Substitutions in a minibinder against the ecdysteroid-regulated 16 kDa protein

The target was the ecdysteroid-regulated 16 kDa protein from Neoptera.

Its sequence was: MLFYITVTVLLVSAQAKFYTDCGSKLATVQSVGVSGWPENARECVLKRNSNVTISIDFSPTTDVSAITTEVHGVIMSLPVPFPCRSPDACKDNGLTCPIKAGVVANYKTTLPVLKSYPKVSVDVKWELKKDEEDLVCILIPARIH

The starting minibinder was: SEYFDELAADAEEFLREHPDSPAAREVRGTYLFATLVAERGLDDEETDALWRDRYEIQRAIIAKDQ

The predicted pose of the binder on its target:
Amino acid sequence: MLFYITVTVLLVSAQAKFYTDCGSKLATVQSVGVSGWPENARECVLKRNSNVTISIDFSPTTDVSAITTEVHGVIMSLPVPFPCRSPDACKDNGLTCPIKAGVVANYKTTLPVLKSYPKVSVDVKWELKKDEEDLVCILIPARIH
Amino acid sequence: SEYFDELAADAEEFLREHPDSPAAREVRGTYLFATLVAERGLDDEETDALWRDRYEIQRAIIAKDQ
Repeated sequence: MLFYITVTVLLVSAQAKFYTDCGSKLATVQSVGVSGWPENARECVLKRNSNVTISIDFSPTTDVSAITTEVHGVIMSLPVPFPCRSPDACKDNGLTCPIKAGVVANYKTTLPVLKSYPKVSVDVKWELKKDEEDLVCILIPARIH
Repeated sequence: SEYFDELAADAEEFLREHPDSPAAREVRGTYLFATLVAERGLDDEETDALWRDRYEIQRAIIAKDQ
């Protein structure tokens, strides 16, 4: 029997099934996608020397005109602030700002996993902020491989 | 890399001078990560470029008066 299941899943962005909402107070998070996430795994594998696509579909509960991105890797229970290539979420991340309340927005960006990164378990905390308040807060269990 | 050695050194200095700062947990995290990267011994221009902004943020935290 020819199994197309793995090929089909690999050609379509894997859905993040085990992320945690850590305080999305100004939006409803509808879905989170992380490329290369194994279908039944409880954690994402972040392969070094690669780029990982992160996608977040959300609907704000209030009008929002500016969104700032903050990324932390929680390693050994310590929050490590990670640099973001495009910290203005409204620029080059698939969003058109302003976003009206109730409208579904599709945030999509690339996370580089660089070759110098250590092989560690990390919880990836991804925050999209309106005026320093969490619009979206998600926590993605991962390991750097 | 040179940037991660500098990040670790700046983080260590901050923690010595400001052990009770509200930023201390993040600075401890930065120290941990920087030492792990430095231990790999890889100099990578892409990593250094991406993390240069993080370095400037840490310097701003260190300059904060308590």

All the structures and outcomes described here were computed rather than measured, and real binding may differ.

We begin with R40D+T47D+L50Q+W51Y. The binder's R40 had hydrogen-bonded to the backbone of target K115 and Y117, and T47 to target S116, while L50 and W51 lay against a target patch including P83. With these substitutions included, the binder was predicted to fall far short of the starting design, our first running best. It could no longer be placed reliably on the target. Lost hydrogen bonds and reduced hydrophobic surface may both have contributed.

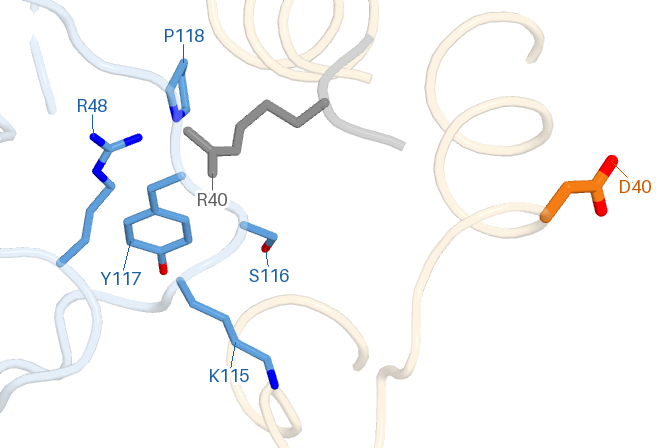
R40D overlaid on the earlier pose, with the old side chain gray, the new one orange, and target residues including R48, K115 and Y117 blue. In every panel, a dashed line is a polar contact in that particular model; the text goes by what most predictions agree on, which may be fewer bonds.

Next came R25A+L36K+R40K+L42M. In the binder's second helix, R25 had touched target S77 and P79, and L36 target P118, while R40 and the loop residue L42 met target S116. This combination was likely a large setback. No dependable complex emerged, so the damage could not be traced to any one substitution.

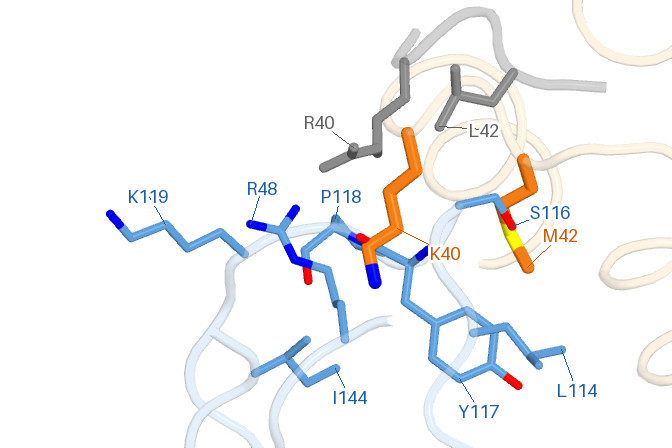
R40K and L42M overlaid on the earlier pose, near target R48, S116, Y117 and P118.

Y55L changed a tyrosine in the binder's third helix that had no lasting contact with the target. When binding was assessed, the variant was predicted to bind far more strongly, and it became the running best. The leucine made no lasting contact either, but binder E46 traded its salt bridge with target R85 for hydrogen bonds to target K115 and S116. Perhaps the smaller side chain let the helices settle differently, though the contacts did not establish a cause.

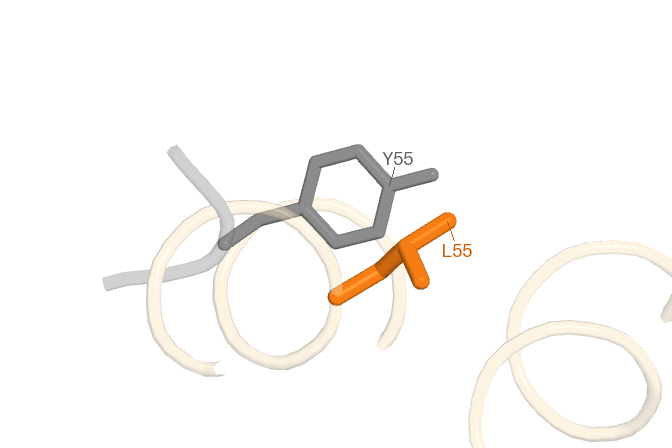
Y55L, with no target residue near enough to be drawn.

R25P replaced the arginine that hydrogen-bonded to the backbone of target S77 and rested on target P79. Per the model, it probably lowered affinity sharply, leaving the binder's position uncertain. Proline cannot donate that hydrogen bond and can distort a helix, so either effect could have been responsible.

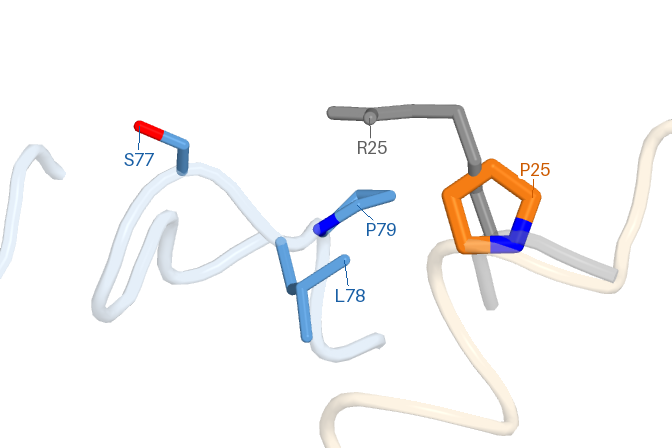
R25P overlaid on the earlier pose, beside target S77, L78 and P79.

In L36P+L42M+E46K+L50F, the original L36 had touched target P118, L42 had grazed target K115 and S116, E46 had hydrogen-bonded to that same pair, and L50 had met target Y117. Carrying this set, the binder was expected to underperform the running best by a wide margin. The model found no convincing arrangement. A proline within the helix and a reversed charge near target K115 were both plausible causes.

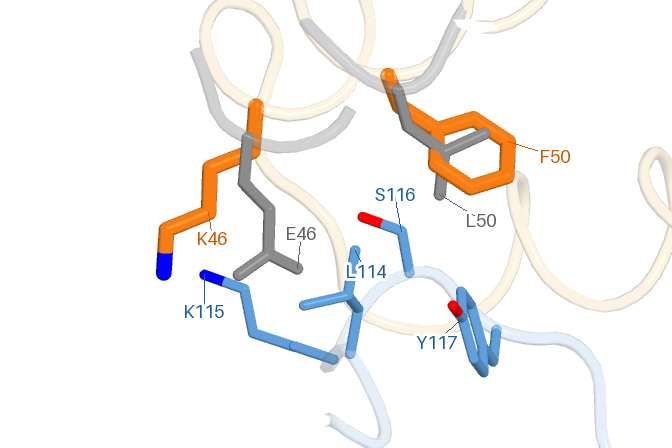
L50F and E46K overlaid on the earlier pose, beside target L114 through Y117.

G29Q added a side chain in the second helix, where glycine had just brushed target L78, P79 and V80. It was likely a major setback, and no reliable binding geometry remained. The glycine probably allowed the helix to approach this target strand closely, leaving too little room for glutamine.

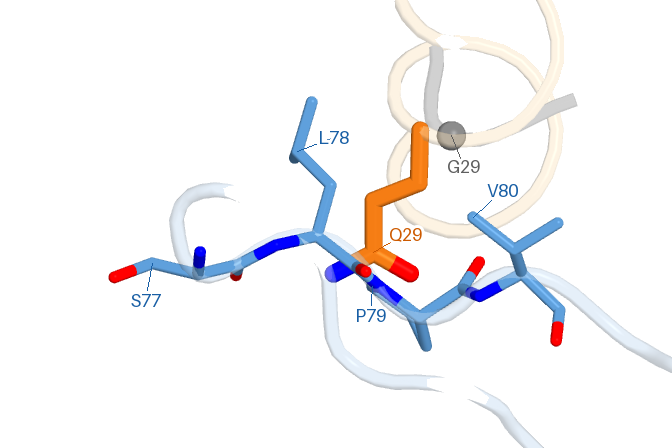
G29Q overlaid on the earlier pose, facing target S77 through V80.

Then came L36H+V37P+E46K+R54L. Binder L36 and, faintly, V37 had touched target P118, E46 had engaged target L114 through S116, and R54 had met target F82 and hydrogen-bonded to the backbone of target P81. Computed binding was weaker than for the running best. Binder H36 kept its contact, but K46 and L54 lost the hydrogen bonds, and L32 came away from target I75, M76 and L78. Those losses, perhaps with a helix bent by proline, could account for the decline.

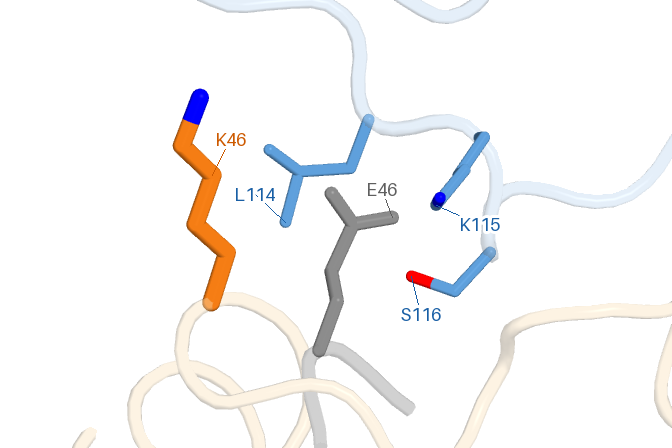
E46K beside target L114, K115 and S116.

Consider now V37I+R40Q+D53Q+D65A. Binder V37 had skimmed target S116 and P118, and R40 had made its backbone hydrogen bonds close to the positive charge of target R48. Neither aspartate, both in the third helix, had a consistent target partner. Per the model, the set probably boosted affinity, and it joined Y55L in the running best. Binder I37 and Q40 both rested against target P118, Q40 hydrogen-bonded to the backbone of target S116, and Q53 reached target P83. Fuller packing and relief of charge repulsion may have helped, but no substitution was tested alone.

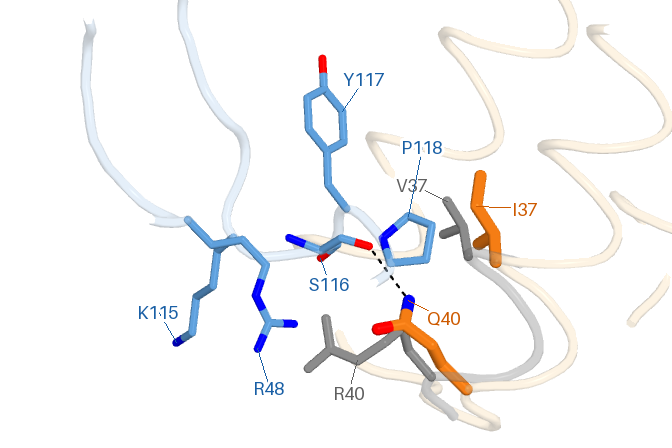
R40Q and V37I near target R48, S116 and P118.

I61L altered a third-helix residue lying against target P81. With leucine there, the binder was expected to track the running best closely, and the substitution was not kept. The contact with P81 survived amid some shifts elsewhere, suggesting that either hydrophobic shape could serve.

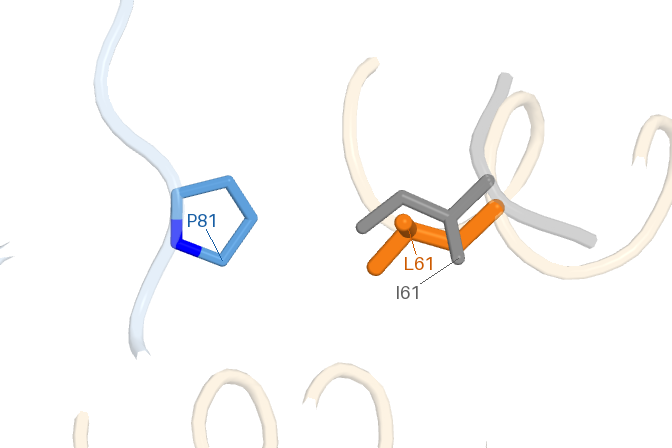
I61L next to target P81.

W51H replaced a third-helix tryptophan that by now had no persistent target contact. It was likely a wash, so tryptophan stayed. Histidine also remained off the target, while binder E46 picked up a contact with target S116. The large ring was apparently dispensable in this design.

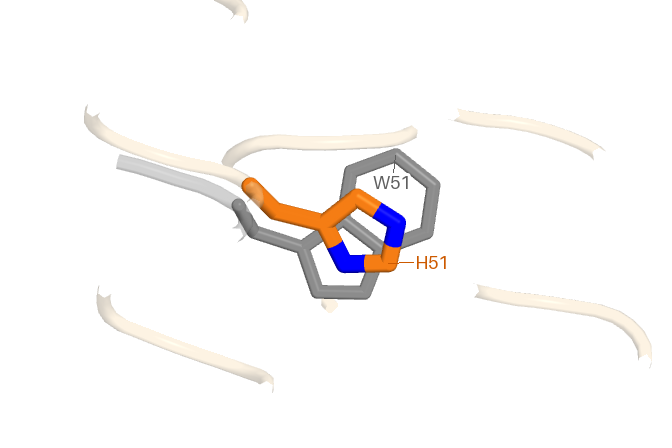
W51H, with no target residue within drawing distance.

D44H+E46L+T47Q+R54I spanned the binder's loop and third helix. D44 and E46 had lightly touched target S116, T47 had hydrogen-bonded to it, and R54 had bonded to the backbone of target P81. On assessment, this variant was predicted to bind less strongly than the running best. Binder L46 leaned on target K115, but H44, Q47 and I54 found no stable partners. The new packing probably could not repay the lost hydrogen bonds.

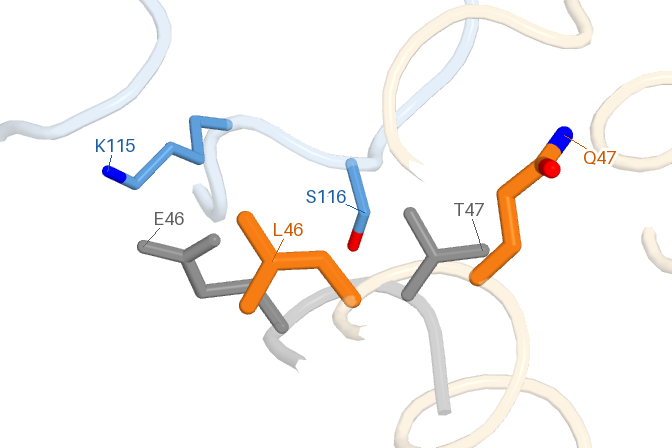
E46L and T47Q beside target K115 and S116.

I57W enlarged a third-helix side chain that sat against target P81 and P83. According to the model, it probably lowered affinity a great deal. Tryptophan touched both prolines and target F82 as well, while binder Q40 lost target P118, and binder L50 shifted from target S116 to L114. The bulky ring may have gained local contact by disturbing the wider fit.

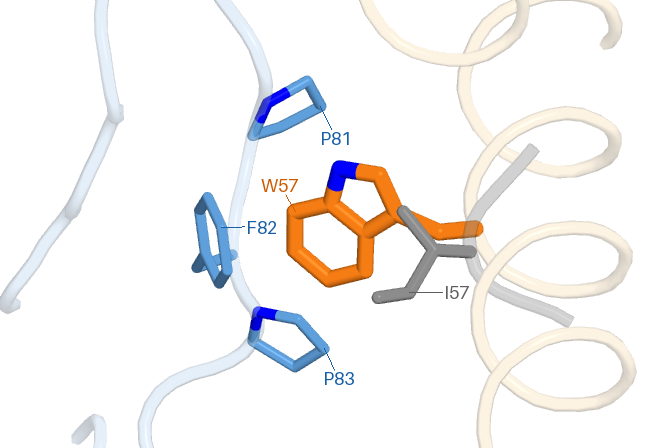
I57W against target P81, F82 and P83.

F33L changed the second-helix phenylalanine nestled among target I75, V80, F82, Y117 and P118. As long as it was included, the binder was predicted to trail far behind the running best. Leucine reached only V80 and P118 of that group. The aromatic ring seemed necessary to fill the hydrophobic space between the target's strands and its neighboring loop.

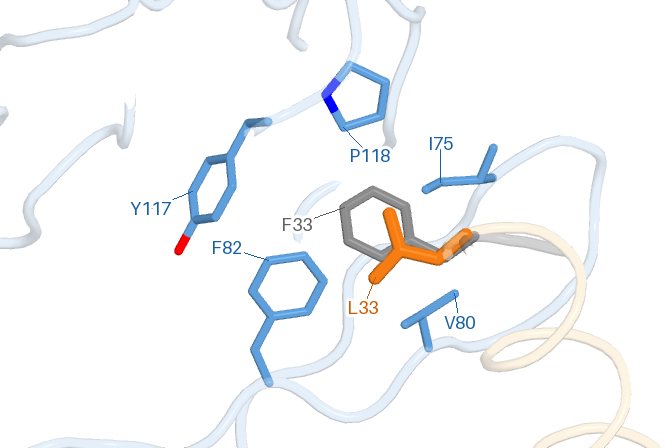
F33L among target I75, V80, F82, Y117 and P118.

R54L, now on its own, replaced the arginine that hydrogen-bonded to the backbone of target P81. It was likely a setback. Leucine held no steady contact, and binder Q53 slipped off target P83. Together with the earlier sets containing leucine or isoleucine here, this suggested that the position benefited from a long hydrogen-bond donor.

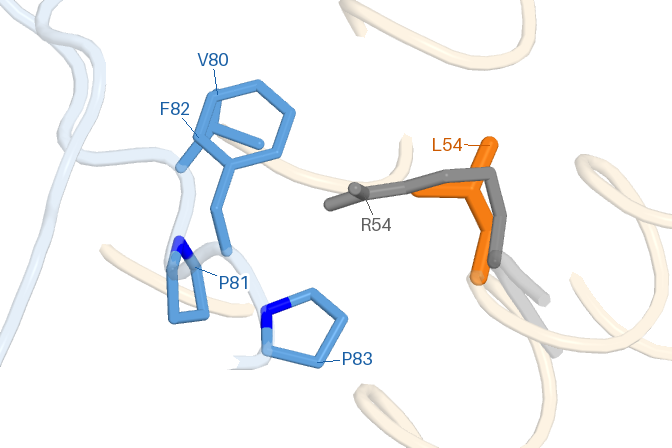
R54L near target V80 through P83.

R25E reversed the charge of the residue that reached target S77 and P79. Modelled binding was far weaker than for the running best, with no trustworthy placement of the binder. Glutamate, like proline and the alanine tried in combination, cannot donate a side-chain hydrogen bond to a backbone carbonyl. That shared limitation offered a simpler explanation than helix distortion alone.

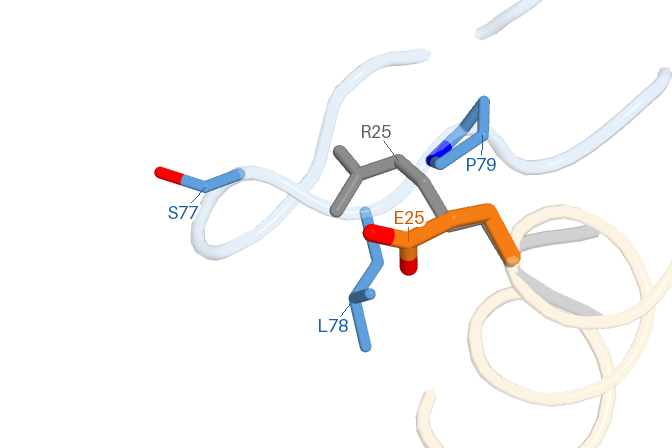
R25E overlaid on the earlier pose, beside target S77, L78 and P79.

W51F+Q53E+R54L+I57V lay entirely in the third helix. W51 had been off the target, whereas Q53, R54 and I57 had together covered target P81 and P83. Per the model, the combination probably cut affinity severely, and the complex was too uncertain to interpret. R54L alone had cost less, so the other substitutions presumably added to the loss.

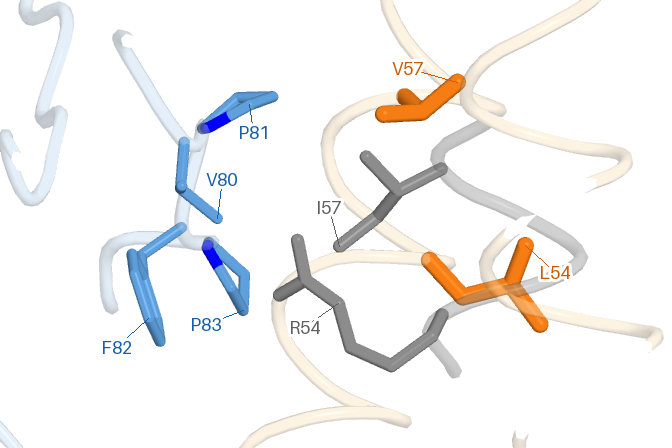
R54L and I57V overlaid on the earlier pose, near target V80 through P83.

L32M exchanged a second-helix leucine that lay across target I75, M76 and L78. With methionine in place, the binder was expected to stay level with the running best, and leucine was retained. Methionine touched the same residues, so this patch appeared to accept either similarly sized hydrophobic side chain.

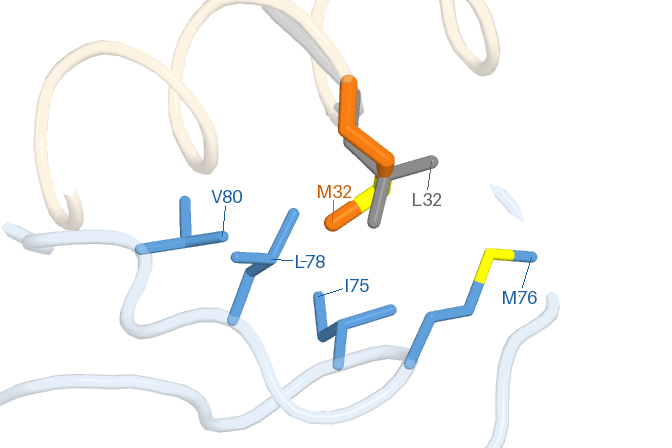
L32M near target I75, M76, L78 and V80.

G29L put a hydrophobic side chain where glycine had skirted target L78, P79 and V80. It was likely a large setback, and the model could not settle on a bound arrangement. Since polar glutamine and nonpolar leucine fared alike, size was the more probable obstacle.

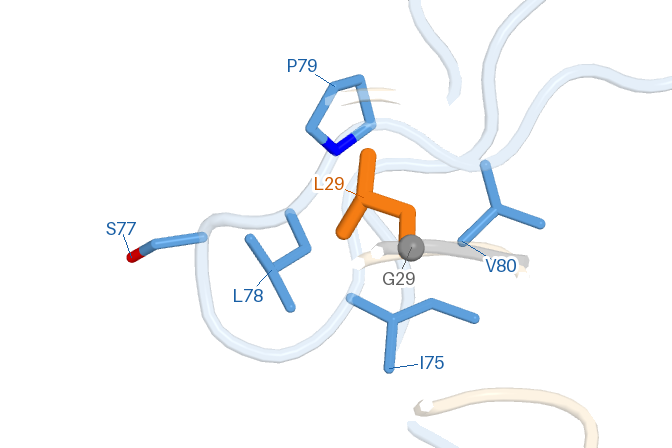
G29L overlaid on the earlier pose, facing target I75 and S77 through V80.

The best design overall carried V37I+R40Q+D53Q+Y55L+D65A and was predicted to bind far more strongly than the start, through a confidently modelled interface.

Its sequence was: SEYFDELAADAEEFLREHPDSPAAREVRGTYLFATLIAEQGLDDEETDALWRQRLEIQRAIIAKAQ

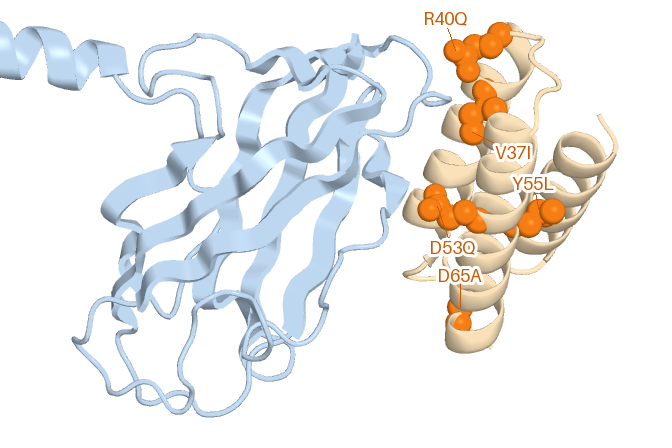
The final complex, with the target pale blue, the binder pale orange, and side chains that differ from the start as orange spheres.

So what did this target want? On the binder's second helix, the predictions favored an aromatic ring at 33 to fill the hydrophobic center, glycine at 29 to allow a close approach, and arginine at 25 to reach the backbone of target S77. Leucine or methionine served at 32. Around target P118, the favored design had hydrophobic residues at 36 and 37 and neutral glutamine at 40, although I37 and Q40 were supported only as part of a group.

On the third helix, the predictions favored a long hydrogen-bond donor at 54 and medium-sized hydrophobic side chains at 57 and 61, facing the target's P81 and P83 stretch. T47, L50 and Q53 completed that surface, without being tested singly. Leucine was strongly preferred to tyrosine at 55, even without touching the target. The predictions argued against bulk at 29 or 57, shrinking 33, removing the donors at 25 and 54, and proline in the second helix, where every variant containing a new one lost ground.